Nanobody design against PtsN

The target is PtsN, a bacterial PTS IIA-like nitrogen-regulatory protein: MQTQQAAIGGHPDLPRRRVATPAAIRLADACPPHNILLDVPVESAIQLFDLAARHIERGSGVPAERIRTELIRREQLGSTGLGQGVAIPHARIDGLGSAVALFVRALYPFAFNAPDRKPVREFIVLALPKADDRAHLELLADAARCFSDRPFRQASRDALTPDEIHQLMQRTY

The starting nanobody is: DVQLQESGGGLVQAGGSLRLSCAASGSSSFFIQRGWWRQAPGKEREFVARINVMGFTELADSVKGRFTISIDSAENTLALQMNRLKPEDTAVYYCFAVDLGRYWGQGTQVTVSS

Structure prediction before any mutation:
């Protein structure tokens, strides 16, 4: 199986810049600074999902076991690694009232079955309610837009504080 | 909801070429991944090729060097260029796309005669 990056200019799937609407959910809105966890000592997908699930339970009251199970189940259907050291693990979670996004930077990159066969260090983890898929698809698209942008990836790798990451998420293009 | 429609299938002699296309219609304009699977009579469905939102591609070993997957940015359509076709490439080819869920097209028949 051979993996390679397609030619530049062939990414019509990336979302265009949008004017905010009542139904739109932006990454920055779902990912406040206390959801930004930098240089954490997770070393595997299981450890990442456990950390994320516990964090989301504290903010939402949804049992961590439910969140962890759904993240694992979704990842087993196909890796959410994007290449270039980033991934967007995500799942729909029964009982969750609003979308929650976490930004997680691991202390060291680890294997995450990415399409470029390189380890992954930075993650945007999305926990999504089961309702209103259109708005949550836009959240997934916004996360993908951020990680597809090389200036974003360079700045997020070098960021020292959660506020710096949050400011990167707020930028419009 | 999302609808996927394949086109470009048909009958071709061994050594020939075909270009498959897949158009998406419906509620989604974003997919994290798109690609192709195929199923020959009496065989399990098998992976052919995929491309993700960052442009990374992956091809099955059986088609590597002969098939190319791409996205036409002007028309936002997925394409599979199939060159040097062999009788064993005969199958129904299915487009797939992934956002929060996974969607499949109806399939298009490719028949390669010897």

Numbering is sequential along each chain, not by an antibody scheme. The site spans a target helix carrying H136, L137, L140 and A144, a strand carrying R92, and loops around L82 and P115. The nanobody's CDR1 and CDR3 meet the helix, while CDR2 lies against the loops.

All structures and effects here are computational predictions, judged at the binding interface rather than measured. Each variant is compared with the parent, the best design so far, and swaps always name binder residues.

1. G101D replaces a CDR3 glycine that only grazes the target's R92. The swap is predicted to stabilize the complex and enters the parent. The new carboxylate forms a salt bridge with R92, which probably outweighs repulsion from the target's nearby D133.

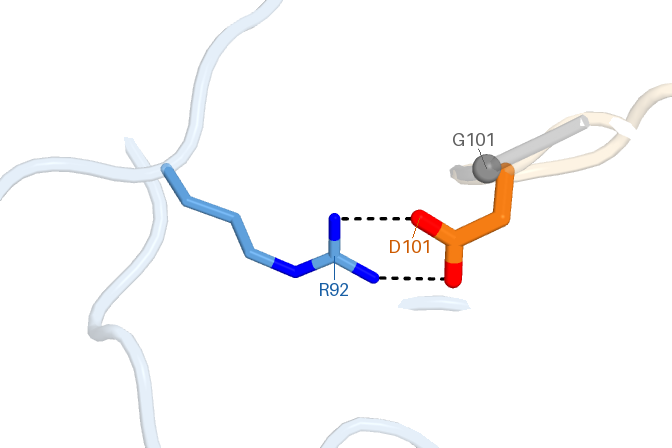
G101D beside R92, with the old residue in gray, the new in orange and the target in blue. The close-ups each come from a single predicted structure, whose polar contacts are dashed; the discussion ignores those that don't recur across predictions.

2. I32L changes a contact with the target's L82, and F56V shrinks a ring lying against its G83, Q84, P115 and D116. Together they are predicted to stabilize the complex, and both are kept. The binder shifts, bringing L32 against the target's L140 while V56 retains P115 and D116. The new hydrophobic fit may offset lost contacts with the target's D13 and L14, but neither swap can be credited alone.

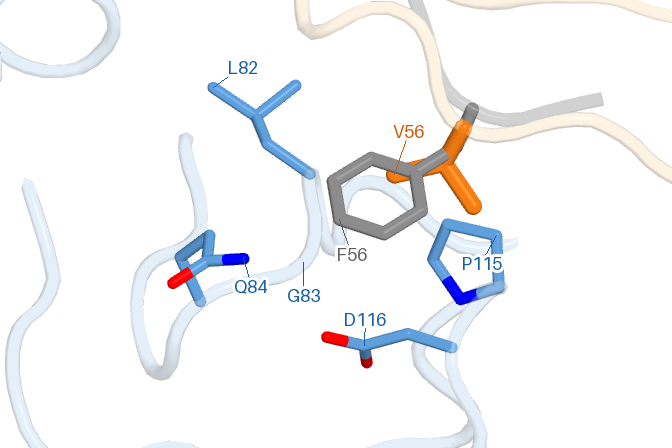
F56V with the target's L82, Q84, P115 and D116.

3. M54L alters a CDR2 residue resting on the target's L82, Q84 and S148. Predicted stability is essentially unchanged, so the parent stays. Leucine reaches the same three residues, suggesting that either hydrophobic chain serves here.

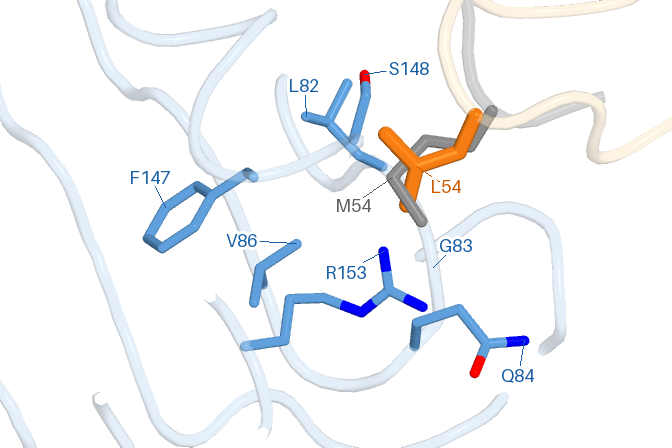
M54L with the target's L82, Q84 and S148.

4. F30W enlarges the ring on the target's L140, A141 and A144, while M54Q puts an amide where methionine meets its L82, Q84 and S148. This pair is predicted to destabilize the complex severely. No reliable binding arrangement emerges, so crowding at 30 and polarity at 54 remain only possibilities.

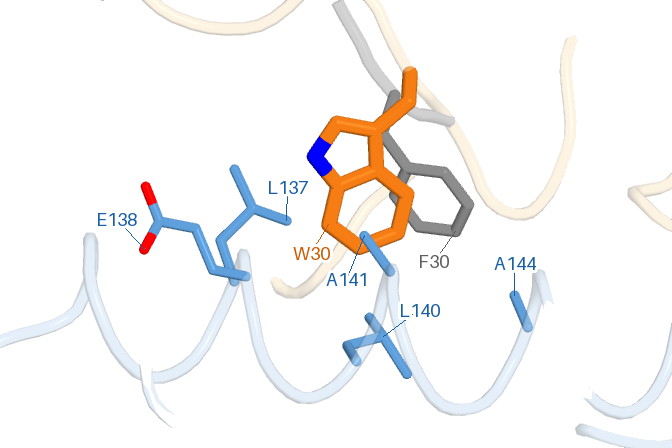
F30W laid onto the parent's pose, near the target's L140, A141 and A144.

5. S28R, V56W and L100S replace, respectively, a glancing contact with the target's L137, packing against its P115 and D116, and packing against its H136, L137 and L140. The variant is predicted to destabilize the complex greatly. In a shifted pose, R28 reaches L137, W56 keeps only D116, and S100 keeps only H136, now with a hydrogen bond. Lost hydrophobic packing is a plausible cause.

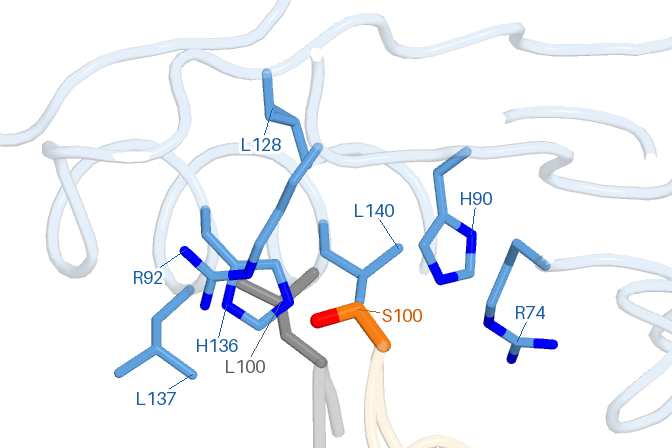
L100S with the target's H136, L137 and L140.

6. L32G removes the CDR1 side chain that touches the target's L140. On its own, this is predicted to destabilize the complex sharply. Glycine makes no lasting contact, and the binder's L100 loses the target's H136. New backbone hydrogen bonds elsewhere apparently cannot replace the leucine's packing.

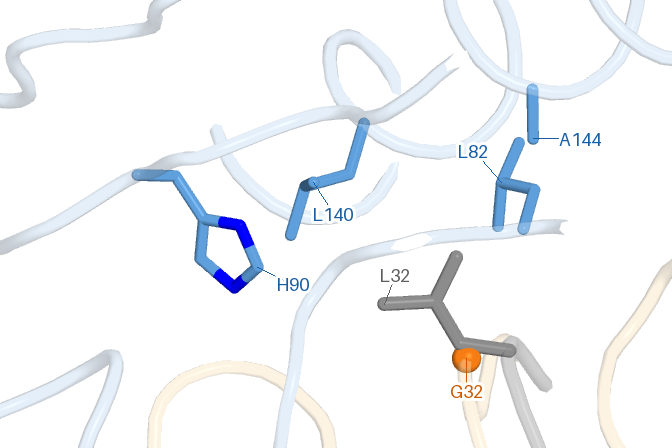
L32G with the target's L82, H90 and L140.

7. L32Q exchanges the same leucine, next to the target's L140, for a polar residue of similar size. It is predicted to destabilize the complex heavily. Glutamine hydrogen-bonds to the target's R74 and T80 backbone, while the binder's L100 loses H136 and L140. Position 32 therefore seems to need hydrophobic character as well as volume.

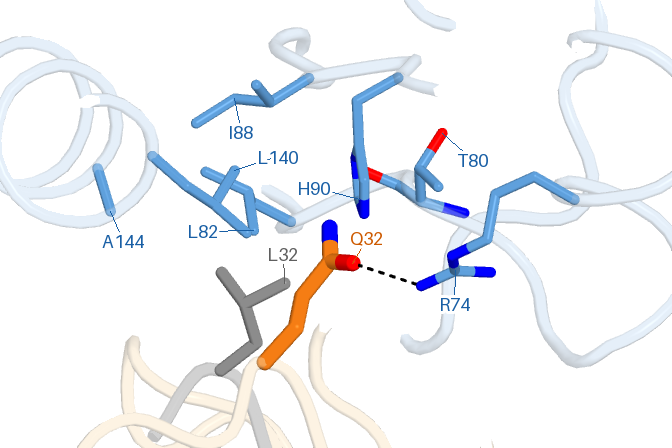
L32Q with the target's R74, T80 and L140.

8. L100V shortens the residue on the target's H136, L137 and L140, and D101L replaces the salt-bridge partner of its R92. The combination is predicted to destabilize the complex by a wide margin. The pose moves, and valine keeps all three contacts, but L101 merely brushes R92 and D133. The missing charge pair is the likelier cause, though it is not tested alone.

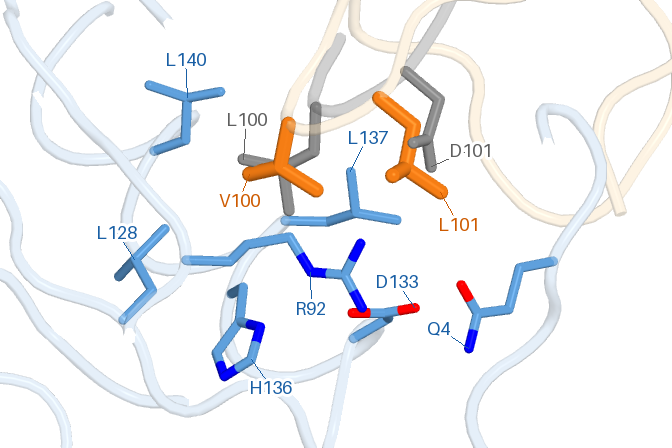
L100V and D101L with the target's R92, D133, H136, L137 and L140.

9. M54L returns at the contact with the target's L82, Q84 and S148, joined by D99N at the contact with its L137. The pair is predicted to stabilize the complex and becomes the parent. Since M54L alone made little difference, D99N probably supplies the gain. Unchanged contacts do not explain it, although a neutral amide may sit more comfortably against leucine than a charge does.

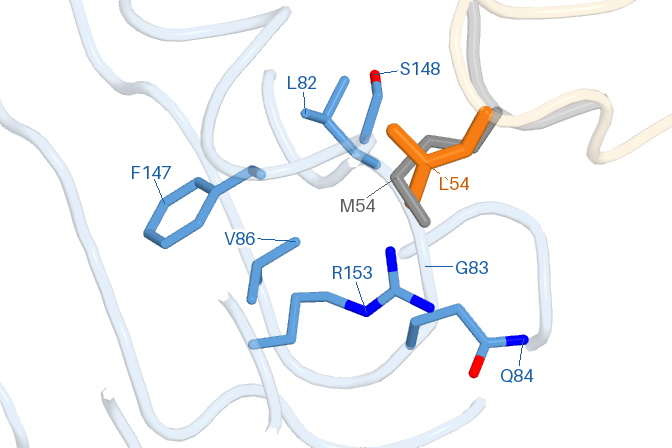
M54L with the target's L82, Q84, V86 and S148.

10. L32E puts an acid where leucine meets the target's L140, and D101N neutralizes the partner of its R92. These swaps are predicted to destabilize the complex. E32 forms a salt bridge with the target's R74, while N101 hardly reaches R92. The new charge pair seems insufficient payment for the old one and the lost packing.

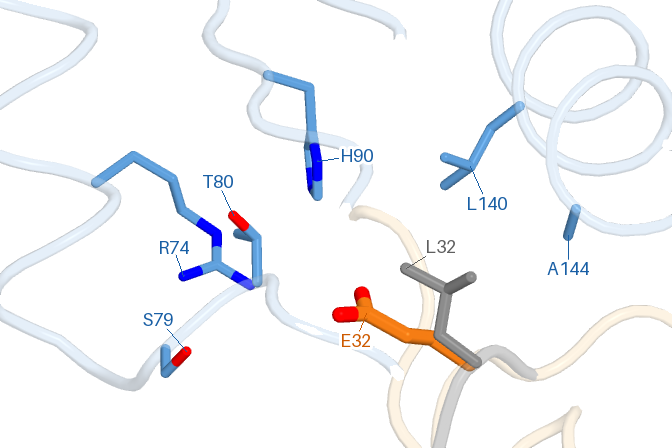
L32E with the target's R74, H90 and L140.

11. L32P and V56A alter contacts with the target's L140 and its P115 and D116. They come with L100N, where leucine covers the target's H136, L137 and L140 and its backbone hydrogen-bonds to R92. The trio is predicted to destabilize the complex strongly. P32 keeps L140, A56 keeps only P115, and N100 touches just R92 and L137. Thinner packing may be responsible, but the effects cannot be separated.

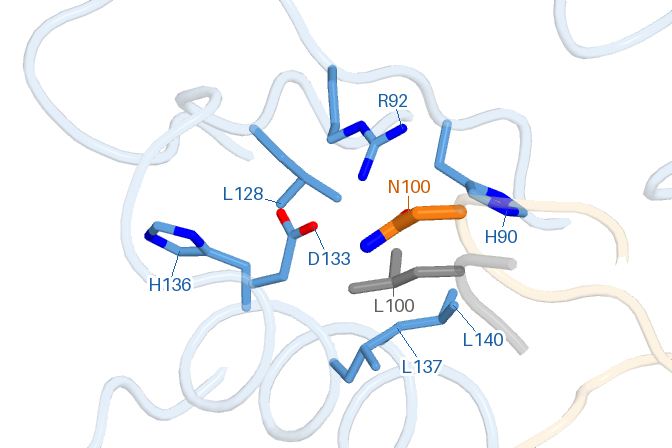
L100N with the target's R92, H136, L137 and L140.

12. E58D shortens a residue skimming the target's P115, and L100I reshapes the leucine on its H136, L137 and L140. The change is predicted to destabilize the complex. As the binder shifts, D58 loses contact. I100 gains packing on the target's R92 and L128 but loses L140 and the backbone hydrogen bond to R92, so side-chain shape may matter here.

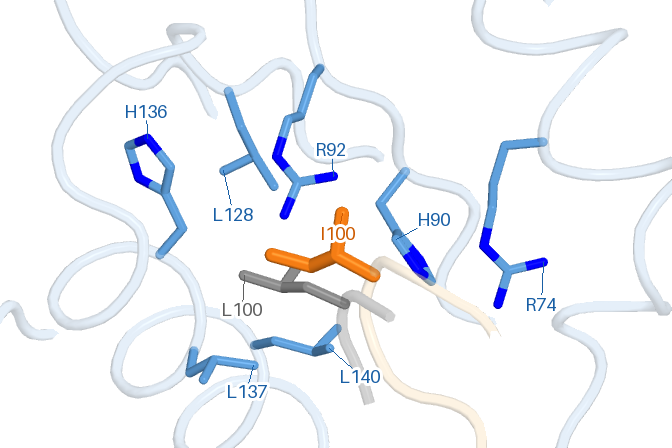
L100I with the target's R92, L128, H136, L137 and L140.

13. V56I adds a carbon beside the target's P115 and D116, while R102G removes an arginine that scarcely reaches its L77. Predicted stability hardly moves, and the parent is retained. In a shifted pose, I56 adds the target's G83 and G102 makes no lasting contact. Both swaps seem tolerated, unless their effects cancel.

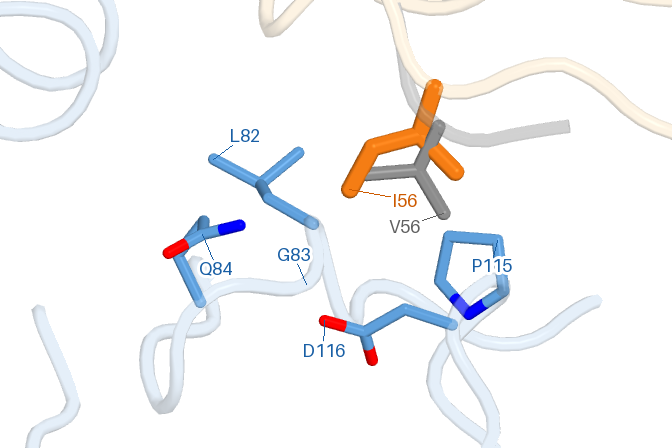
V56I with the target's G83, P115 and D116.

14. N99E changes a contact with the target's L137, L100S replaces the leucine on its H136, L137 and L140, and Y103F alters a residue with no regular partner. Together these are predicted to destabilize the complex greatly. The pose shifts, with E99's backbone hydrogen-bonding to the target's R74 and H90, both E99 and S100 bonding to H136, and F103 still uninvolved. As in variant 5, polar bonds seem a poor substitute for hydrophobic cover.

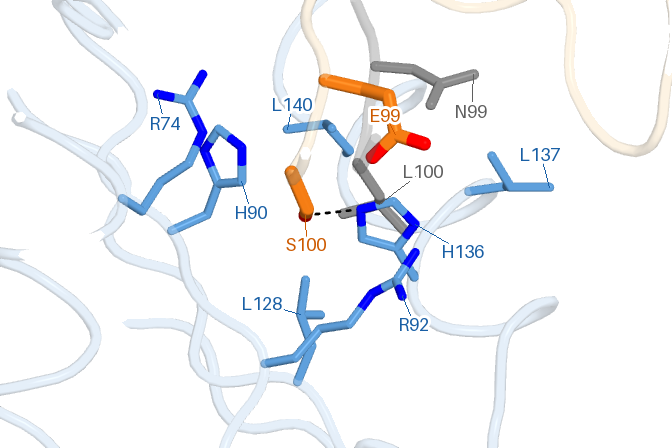
L100S and N99E with the target's R74, H90, H136 and L137.

15. L32R places a positive charge by the target's L140, D101N neutralizes the partner of its R92, and Y103Q changes the tyrosine with no regular contact. The set is predicted to destabilize the complex severely. No dependable pose is found, so contacts offer no explanation, though the first two swaps remove features that earlier variants favor.

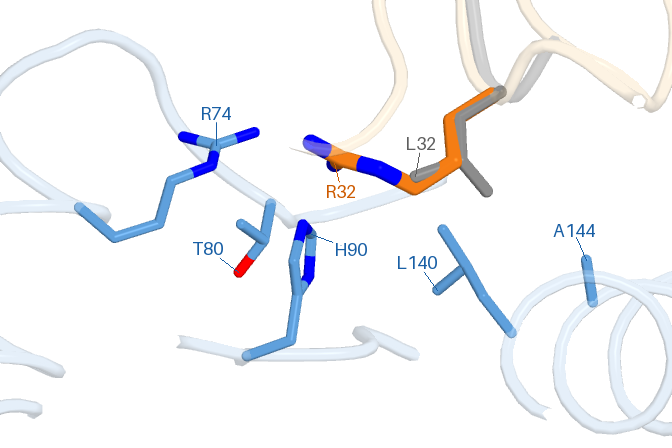
L32R laid onto the parent's pose, near the target's R74, H90 and L140.

16. F30I replaces the ring spanning the target's L140, A141 and A144. This single swap is predicted to destabilize the complex. Isoleucine reaches only A141. Alanines leave a shallow surface on a helix, which a broad ring probably covers better.

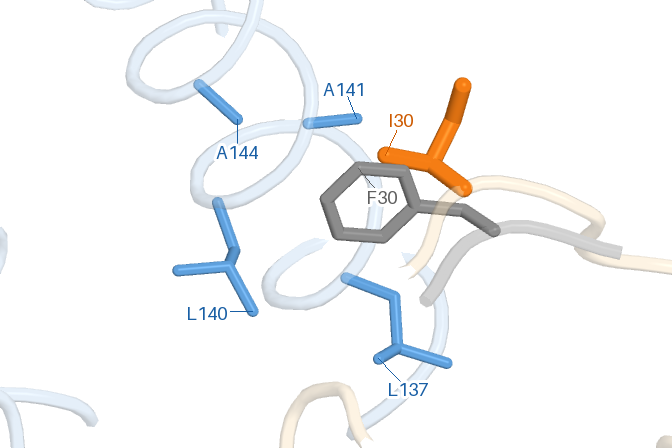
F30I with the target's L140, A141 and A144.

17. N52S shortens a residue hydrogen-bonded to the target's L82 backbone, L54M restores methionine against its L82, Q84 and S148, and R102K changes the slight contact with its L77. The three are predicted to stabilize the complex and all carry forward. The binder shifts, S52 keeps its bond and adds packing on L82, and M54 additionally reaches the target's V86 and R153. K102 bonds to the L77 backbone, and the binder's Q33 and R50 gain bonds to the target's backbone, though L100 leaves L140. A closer overall fit is the likely reason, with no single swap isolated.

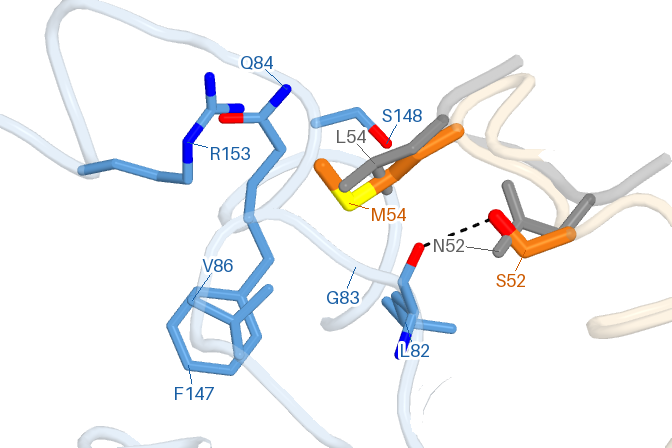
L54M and N52S with the target's L82, Q84, V86, S148 and R153.

18. V56L lengthens the residue now nestled against the target's G83, P115 and D116. Small as it is, the swap is predicted to destabilize the complex sharply. Leucine touches Q84 and D116 but loses G83 and P115, and the binder's M54 loses the target's V86. Given the apparent tolerance of isoleucine, this spot may prefer branching close to the backbone.

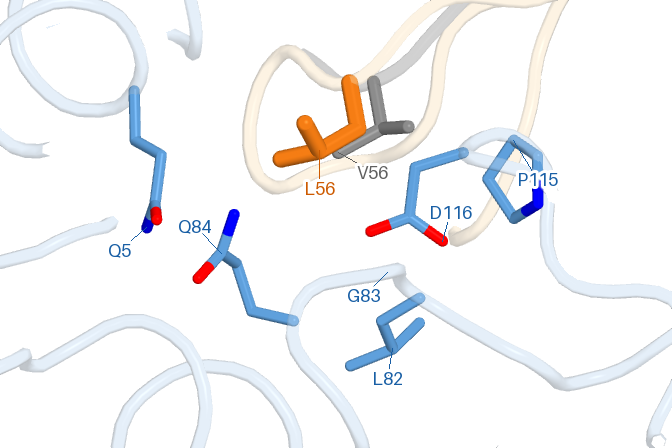
V56L with the target's G83, Q84, P115 and D116.

The best design is variant 17, which carries I32L, N52S, F56V, D99N, G101D and R102K and is predicted to form a far more stable complex than the start: DVQLQESGGGLVQAGGSLRLSCAASGSSSFFLQRGWWRQAPGKEREFVARISVMGVTELADSVKGRFTISIDSAENTLALQMNRLKPEDTAVYYCFAVNLDKYWGQGTQVTVSS

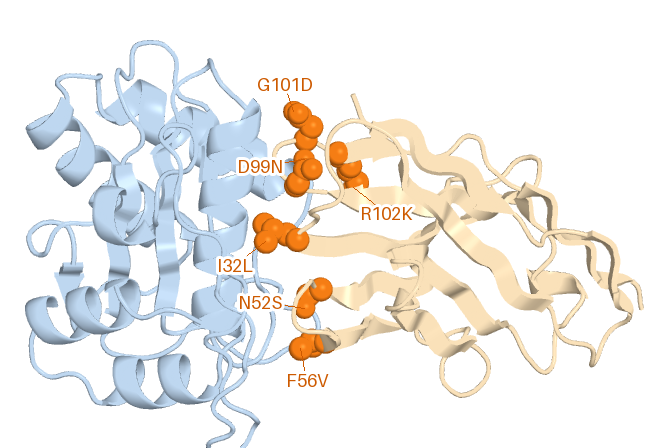
The final complex, with the target in pale blue, the binder in pale orange and side chains that differ from the start as orange spheres.

For this target, the predictions favor hydrophobic cover on the helix from H136 to A144, supplied by phenylalanine at binder position 30 and leucines at 32 and 100. Against the target's loops, they favor methionine or leucine at 54 and valine, or perhaps isoleucine, at 56. Around this packing, they favor aspartate at 101 to pair with the target's R92 and neutral asparagine at 99. Serine at 52 and lysine at 102 bond to the target's backbone, but are supported only as part of a group.

The predictions argue against glycine or polar residues at 32, isoleucine at 30 and leucine at 56. Less directly, since other swaps came along, they also disfavor replacing L100 or losing the charge at 101. Above all, avoid trading hydrophobic packing for new hydrogen bonds, an exchange that repeatedly accompanies weaker predicted binding here.